Nanobody design against an Ahrensia kielensis MliC family protein

This site on the MliC family protein from Ahrensia kielensis posed a problem of mixed chemistry. Acidic and basic side chains sat among aromatic and aliphatic ones, across strands and glycine-rich loops, so a binder had to cover nonpolar surface while finding partners for nearby charges. All structures and effects described here came from computational prediction, not from measurement.

Target sequence: MINQLPKIAYTAAMLGVLAGCESIDQEPSNARQFAQTTSVKIYKYTCNEGIPLTLRFEETGGNSFVTWTHDGFSGARLPQVRSGSGSRYAANGYEIHSKGNSVYLNLRGIVDNCRR

Starting nanobody: EVQLVESGGGLVQPGGSLRLSCAASGVTSSNSAMGWFRQAPGKGREFVATHRTLLGRGRTNYADSVKGRFTISRDNAGNSVYLQMNSLRAEDTAVYYCLFVEIPLGGDADLPAYWGQGTQVTVSS

Numbering runs sequentially along each chain, with no antibody scheme. Mutations always refer to the binder, and the baseline means the best design up to that point.

The first candidate was P104G+A109S+D110E+L111P, all in CDR3. Binder Pro104 had no steady contact, Ala109 grazed target Tyr94, and Asp110 formed a salt bridge with target Arg108. Binder Leu111 lay against target Phe73, Tyr94, Leu107 and Arg108, making backbone hydrogen bonds to Tyr94 and Arg108. Predicted affinity fell sharply, and no reliable pose emerged. Proline lacks a backbone NH and may have disrupted that bonding, though its effect was not isolated.

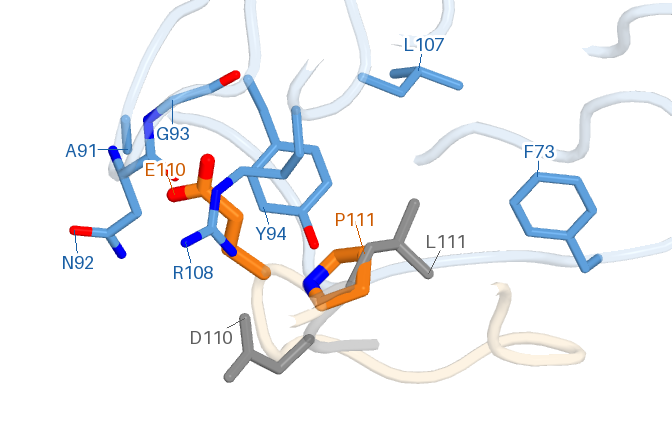
L111P and D110E overlaid on the earlier pose near target Phe73, Tyr94 and Arg108, with old side chains gray, new ones orange and target residues blue. The close-ups each come from a single predicted structure, whose polar contacts are dashed; the text goes by what most predictions agree on, which may be fewer bonds.

R59H+L99N changed CDR2 Arg59, which touched target Ile51 and paired with Asp71, and CDR3 Leu99, which rested on target Gly109. The prediction was a gain of affinity, and this became the baseline. Binder His59 hydrogen-bonded to target Glu49 and still touched Ile51, while Asn99 bonded to the backbone of target Arg108. Binder Arg57 picked up a salt bridge to target Asp71, although Arg52 and Thr60 each lost a hydrogen bond. Sharing the acidic partners this way may have helped.

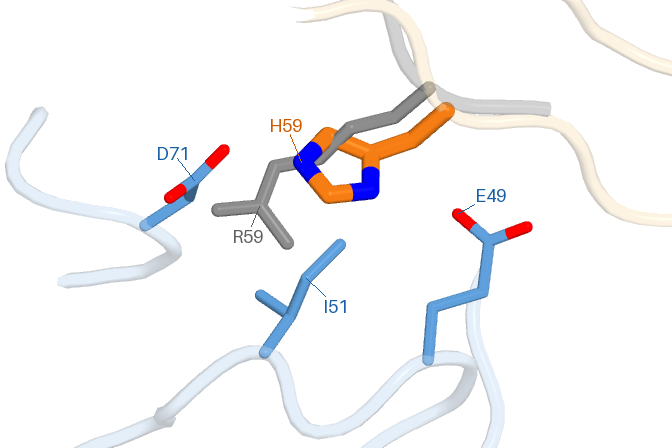
R59H with target Glu49, Ile51 and Asp71.

D108G+D110E altered binder Asp108, which brushed target Gly75 and Ala76, and the Asp110 bridge to target Arg108. The complex was likely no different in strength, so the baseline stayed. Binder Glu110 kept the bridge and Gly108 remained peripheral, suggesting that either acid could serve at 110.

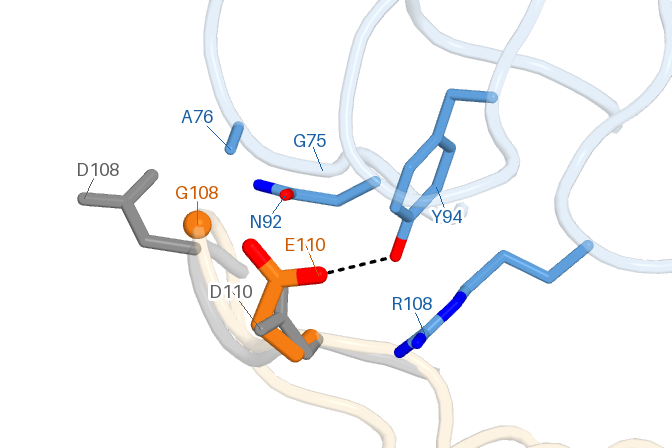
D110E and D108G with target Gly75, Ala76, Tyr94 and Arg108.

L54T+V101P replaced CDR2 Leu54, which lay on target Asp71 and Phe73, and CDR3 Val101, which covered target Gly109 and Ile110. The model suggested this candidate may well bind far less tightly, and could not place it with confidence. Threonine might have covered the phenyl ring poorly, or proline might have distorted CDR3.

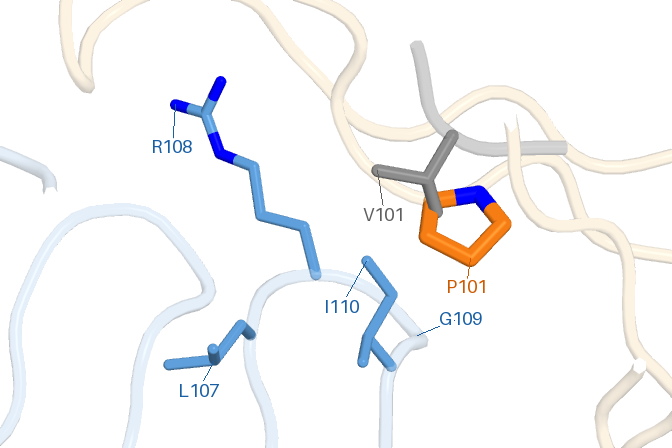
V101P overlaid on the earlier pose near target Gly109 and Ile110.

Next came T50F+R52Q+L54F+N99S. Binder Thr50 skimmed target Gly109 and Val111, Arg52 paired with target Asp71, Leu54 touched target Asp71 and Phe73, and Asn99 bonded to the backbone of target Arg108. Computed affinity decreased steeply, with no dependable pose. The added aromatic rings could have crowded the interface, but no single mutation could be blamed.

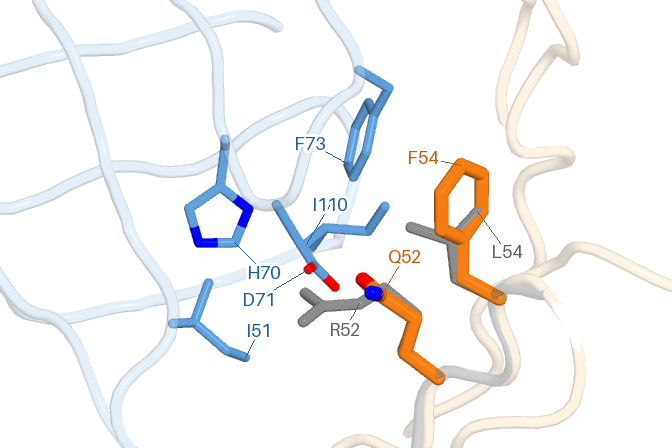
R52Q and L54F overlaid on the earlier pose near target Asp71 and Phe73.

L54V+I103F changed both sides of target Phe73: binder Leu54 touched it along with target Asp71, and CDR3 Ile103 along with target Ile110. A large loss of affinity was predicted. Binder Val54 reached only Phe73, and Phe103 kept the partners of the isoleucine. However, binder Asp110 lost its salt bridge and Leu111 left target Phe73, so the bulkier ring may have displaced the rest of CDR3.

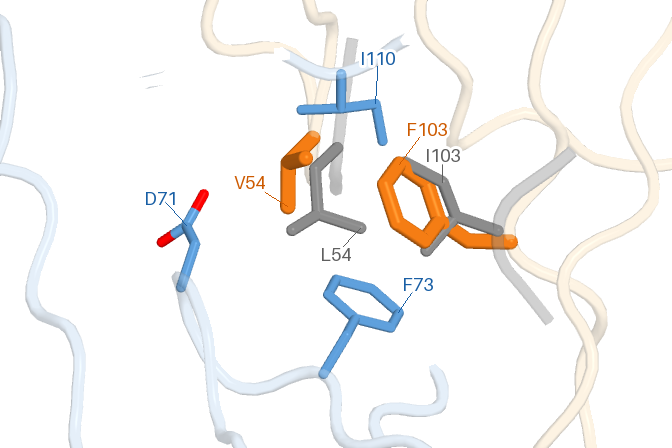
I103F and L54V with target Asp71, Phe73 and Ile110.

R52Q+D108H replaced binder Arg52, salt-bridged to target Asp71, and Asp108, at the fringe near target Gly75 and Ala76. The modelled complex was likely tighter, and both mutations were carried forward. Binder Gln52 hydrogen-bonded to target Asp71 and touched Phe73, Thr60 regained its bond to target Glu49, and His108 made only glancing contact. With binder Arg57 already engaging Asp71, a neutral donor may have sufficed at 52, though either mutation could have supplied the gain.

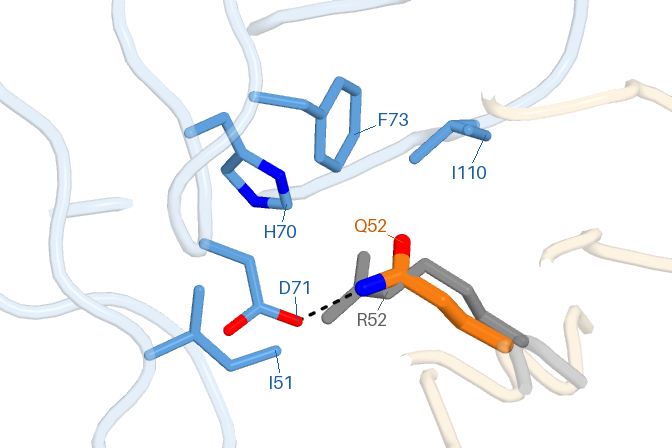
R52Q with target His70, Asp71 and Phe73.

In N99L+L111M, binder Asn99 had been bonded to the backbone of target Arg108, and Leu111 had sat against target Phe73 and Tyr94. By prediction, this pair may well bind as tightly as the baseline, and it was not kept. Binder Leu99 returned to target Gly109, while Met111 preserved the backbone bonds and also reached target Leu107 and Ile110. The wider packing perhaps offset the lost hydrogen bond.

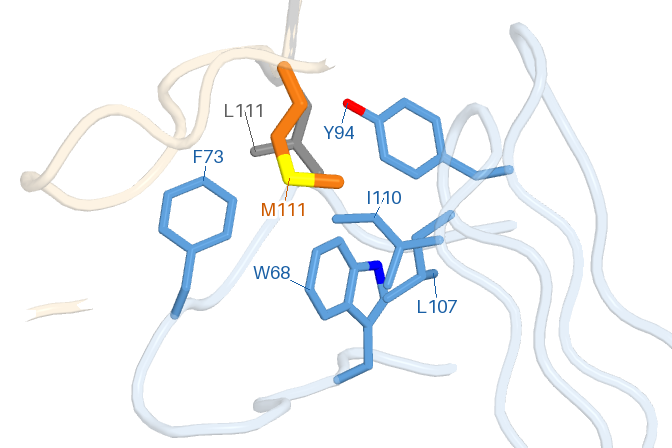
L111M with target Trp68, Phe73, Tyr94, Leu107 and Ile110.

L54V+N99L+E102R+L111M repeated that pair and also changed binder Leu54, on target Asp71 and Phe73, and CDR3 Glu102, which had no lasting contact. Predicted affinity increased, making this the new baseline. Binder Val54 held both partners, Met111 lay among target Trp68, Phe73, Tyr94 and Leu107, and Arg57 added a bond to the backbone of target Asp71. Since the pair alone had been neutral, L54V, E102R or their combination with it probably mattered. Binder Arg102 made no steady contact, so any contribution from it was unexplained. The result also pointed to I103F as the likelier cause of the L54V+I103F loss.

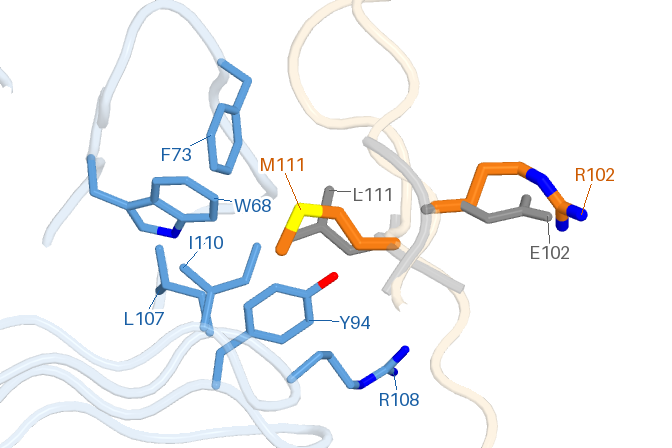
L111M and E102R with target Trp68, Phe73, Tyr94 and Leu107.

G58S+I103L+D110Y+P112G involved binder Gly58 and Pro112, lightly touching target Glu49 and Arg108 respectively, and Ile103, on target Phe73 and Ile110. Binder Asp110 by then bonded to target Tyr94 as well as Arg108. The predicted outcome was a heavy loss of affinity, without a trustworthy pose. Tyrosine could not supply the salt bridge, and exchanging proline for glycine may have loosened the loop.

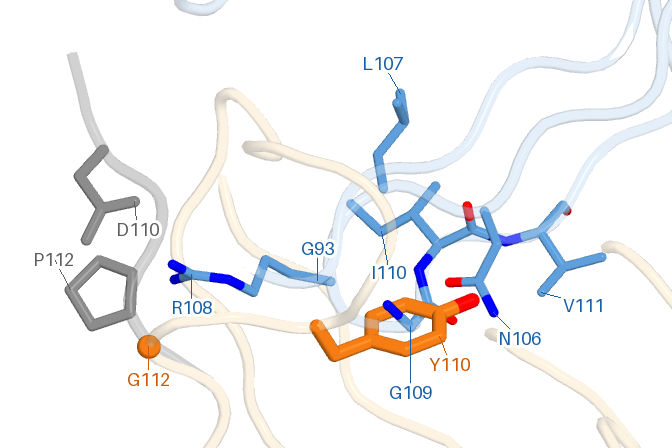
D110Y and P112G overlaid on the earlier pose near target Leu107, Arg108 and Gly109.

Q52L+V101H changed binder Gln52, hydrogen-bonded to target Asp71, and Val101, now against target Arg108 and Ile110. The complex was expected to be much looser, and its arrangement was uncertain. Leucine offered the carboxylate no donor, and histidine put a larger polar ring where valine had fitted. Either might have been responsible.

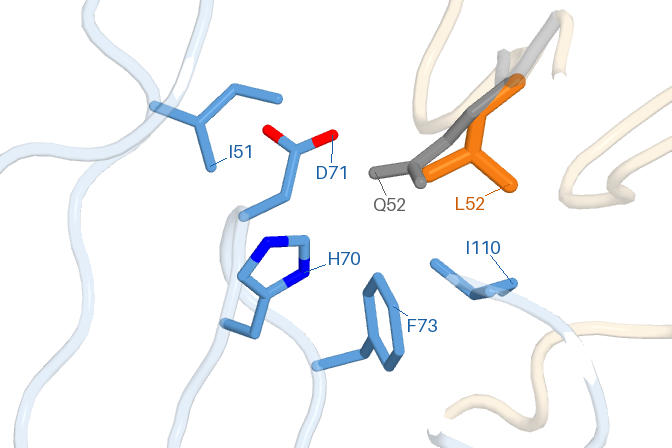
Q52L overlaid on the earlier pose near target His70, Asp71 and Phe73.

H108D+M111F altered binder His108, skirting target Ser74, Gly75 and Ala76, and Met111, in the patch around target Trp68 and Phe73. According to the model, this candidate may well bind far more weakly. Binder Phe111 kept the backbone bonds and touched target Trp68, Tyr94 and Arg108, but lost Phe73 and Leu107. Binder Asp108 stayed marginal, as in earlier baselines, so the rigid ring's fit was the more plausible cause.

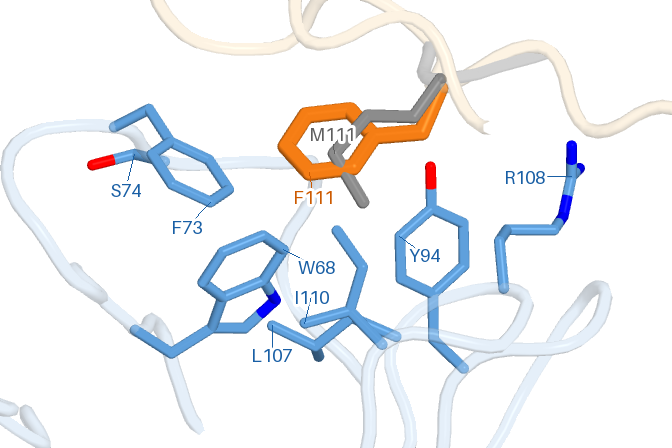
M111F with target Trp68, Phe73, Tyr94 and Leu107.

R57K+H108Y replaced CDR2 Arg57, which held target Asp71 by side chain and backbone, and the lightly engaged binder His108. Predicted affinity matched the baseline, which was retained. Binder Lys57 made no steady contact and His59 lost its bond to target Glu49, while Tyr108 settled onto target Ser74, Gly75 and Ala76. The changes may have cancelled, or neither may have mattered much.

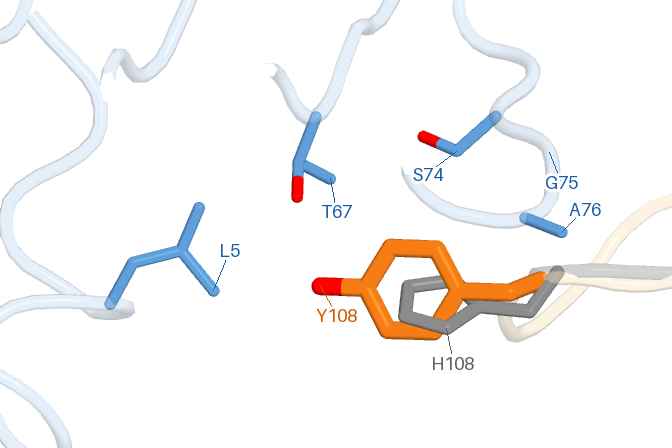
H108Y with target Ser74, Gly75 and Ala76.

I103T+L105Y+G107W+D110S changed binder Ile103, on target Phe73 and Ile110; Leu105 and Gly107, grazing target Phe73 and Ser74 respectively; and Asp110, bonded to target Tyr94 and Arg108. A severe loss of affinity was computed, and no convincing pose was found. Lost nonpolar contact, lost charge and added bulk were all possible causes.

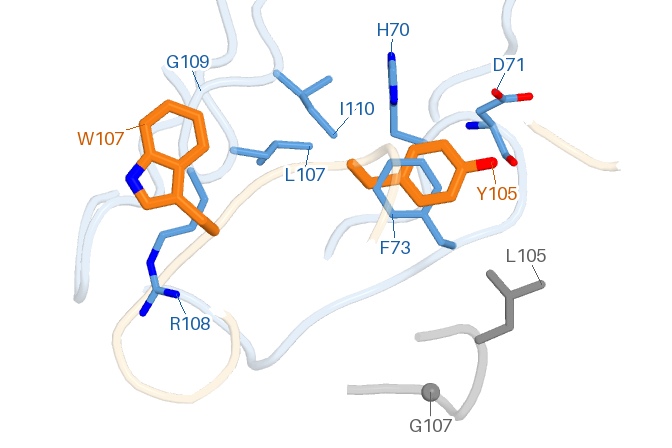
L105Y and G107W overlaid on the earlier pose near target Phe73, Leu107 and Ile110.

L99N+D110W+M111F+A113W replaced binder Leu99, on target Gly109; Asp110 and Met111, both engaging target Tyr94 and Arg108; and Ala113, just touching target Arg108. The predicted complex was likely much looser. The binder adopted a different pose, with Trp110, Phe111 and Trp113 around target Asn48 and Asn99 out of steady contact. The large rings probably could not fit the original site.

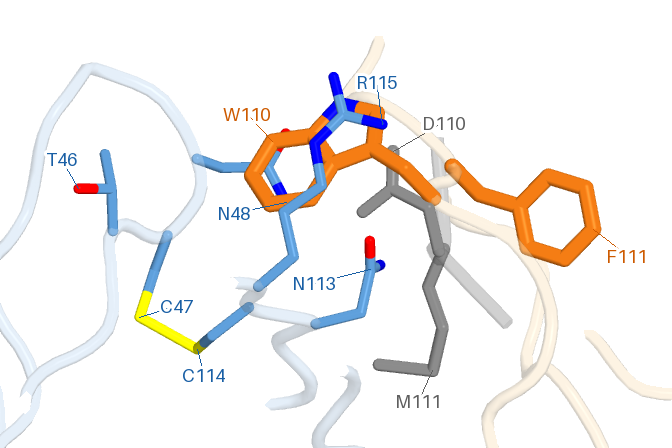
M111F and D110W near target Cys47, Asn48 and Arg115, with the old binder overlaid on the new pose.

The best design overall was the baseline set by L54V+N99L+E102R+L111M. With position 99 back to leucine, it differed from the start by R52Q+L54V+R59H+E102R+D108H+L111M. It had a confidently modelled interface and was predicted to bind far better than the starting nanobody.

Final sequence: EVQLVESGGGLVQPGGSLRLSCAASGVTSSNSAMGWFRQAPGKGREFVATHQTVLGRGHTNYADSVKGRFTISRDNAGNSVYLQMNSLRAEDTAVYYCLFVRIPLGGHADMPAYWGQGTQVTVSS

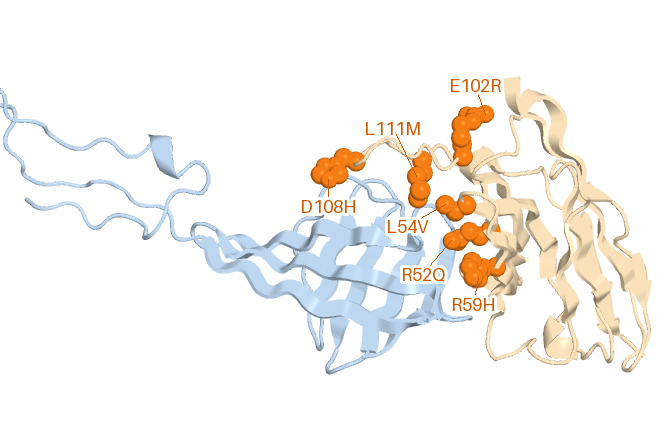
The whole final complex, with the target pale blue, the binder pale orange and side chains that differ from the start as orange spheres.

The predictions favored hydrogen-bond donors facing the target's acids: binder Gln52 and Arg57 at Asp71, and His59 at Glu49, though Arg57 appeared replaceable alongside H108Y. Framework Thr60 and Asn61 held target Asn48, Glu49 and Val111, while Phe37 and Phe47 covered target Gly109 and Val111; these were never varied. Around target Phe73 and Ile110, modest aliphatic side chains were preferred, namely binder Val54, Val101 and Ile103. Binder position 110 favored an acid to meet target Arg108, and position 111 favored methionine or leucine, with its backbone bonded to target Tyr94 and Arg108. Binder positions 99 and 108 were more permissive.

The predictions argued against proline at binder 101 or 111, aromatics at 103 or 111, a nonpolar residue at 52, and removal of the charge at 110. Each of these was tested only alongside other mutations, so the warnings remained inferences.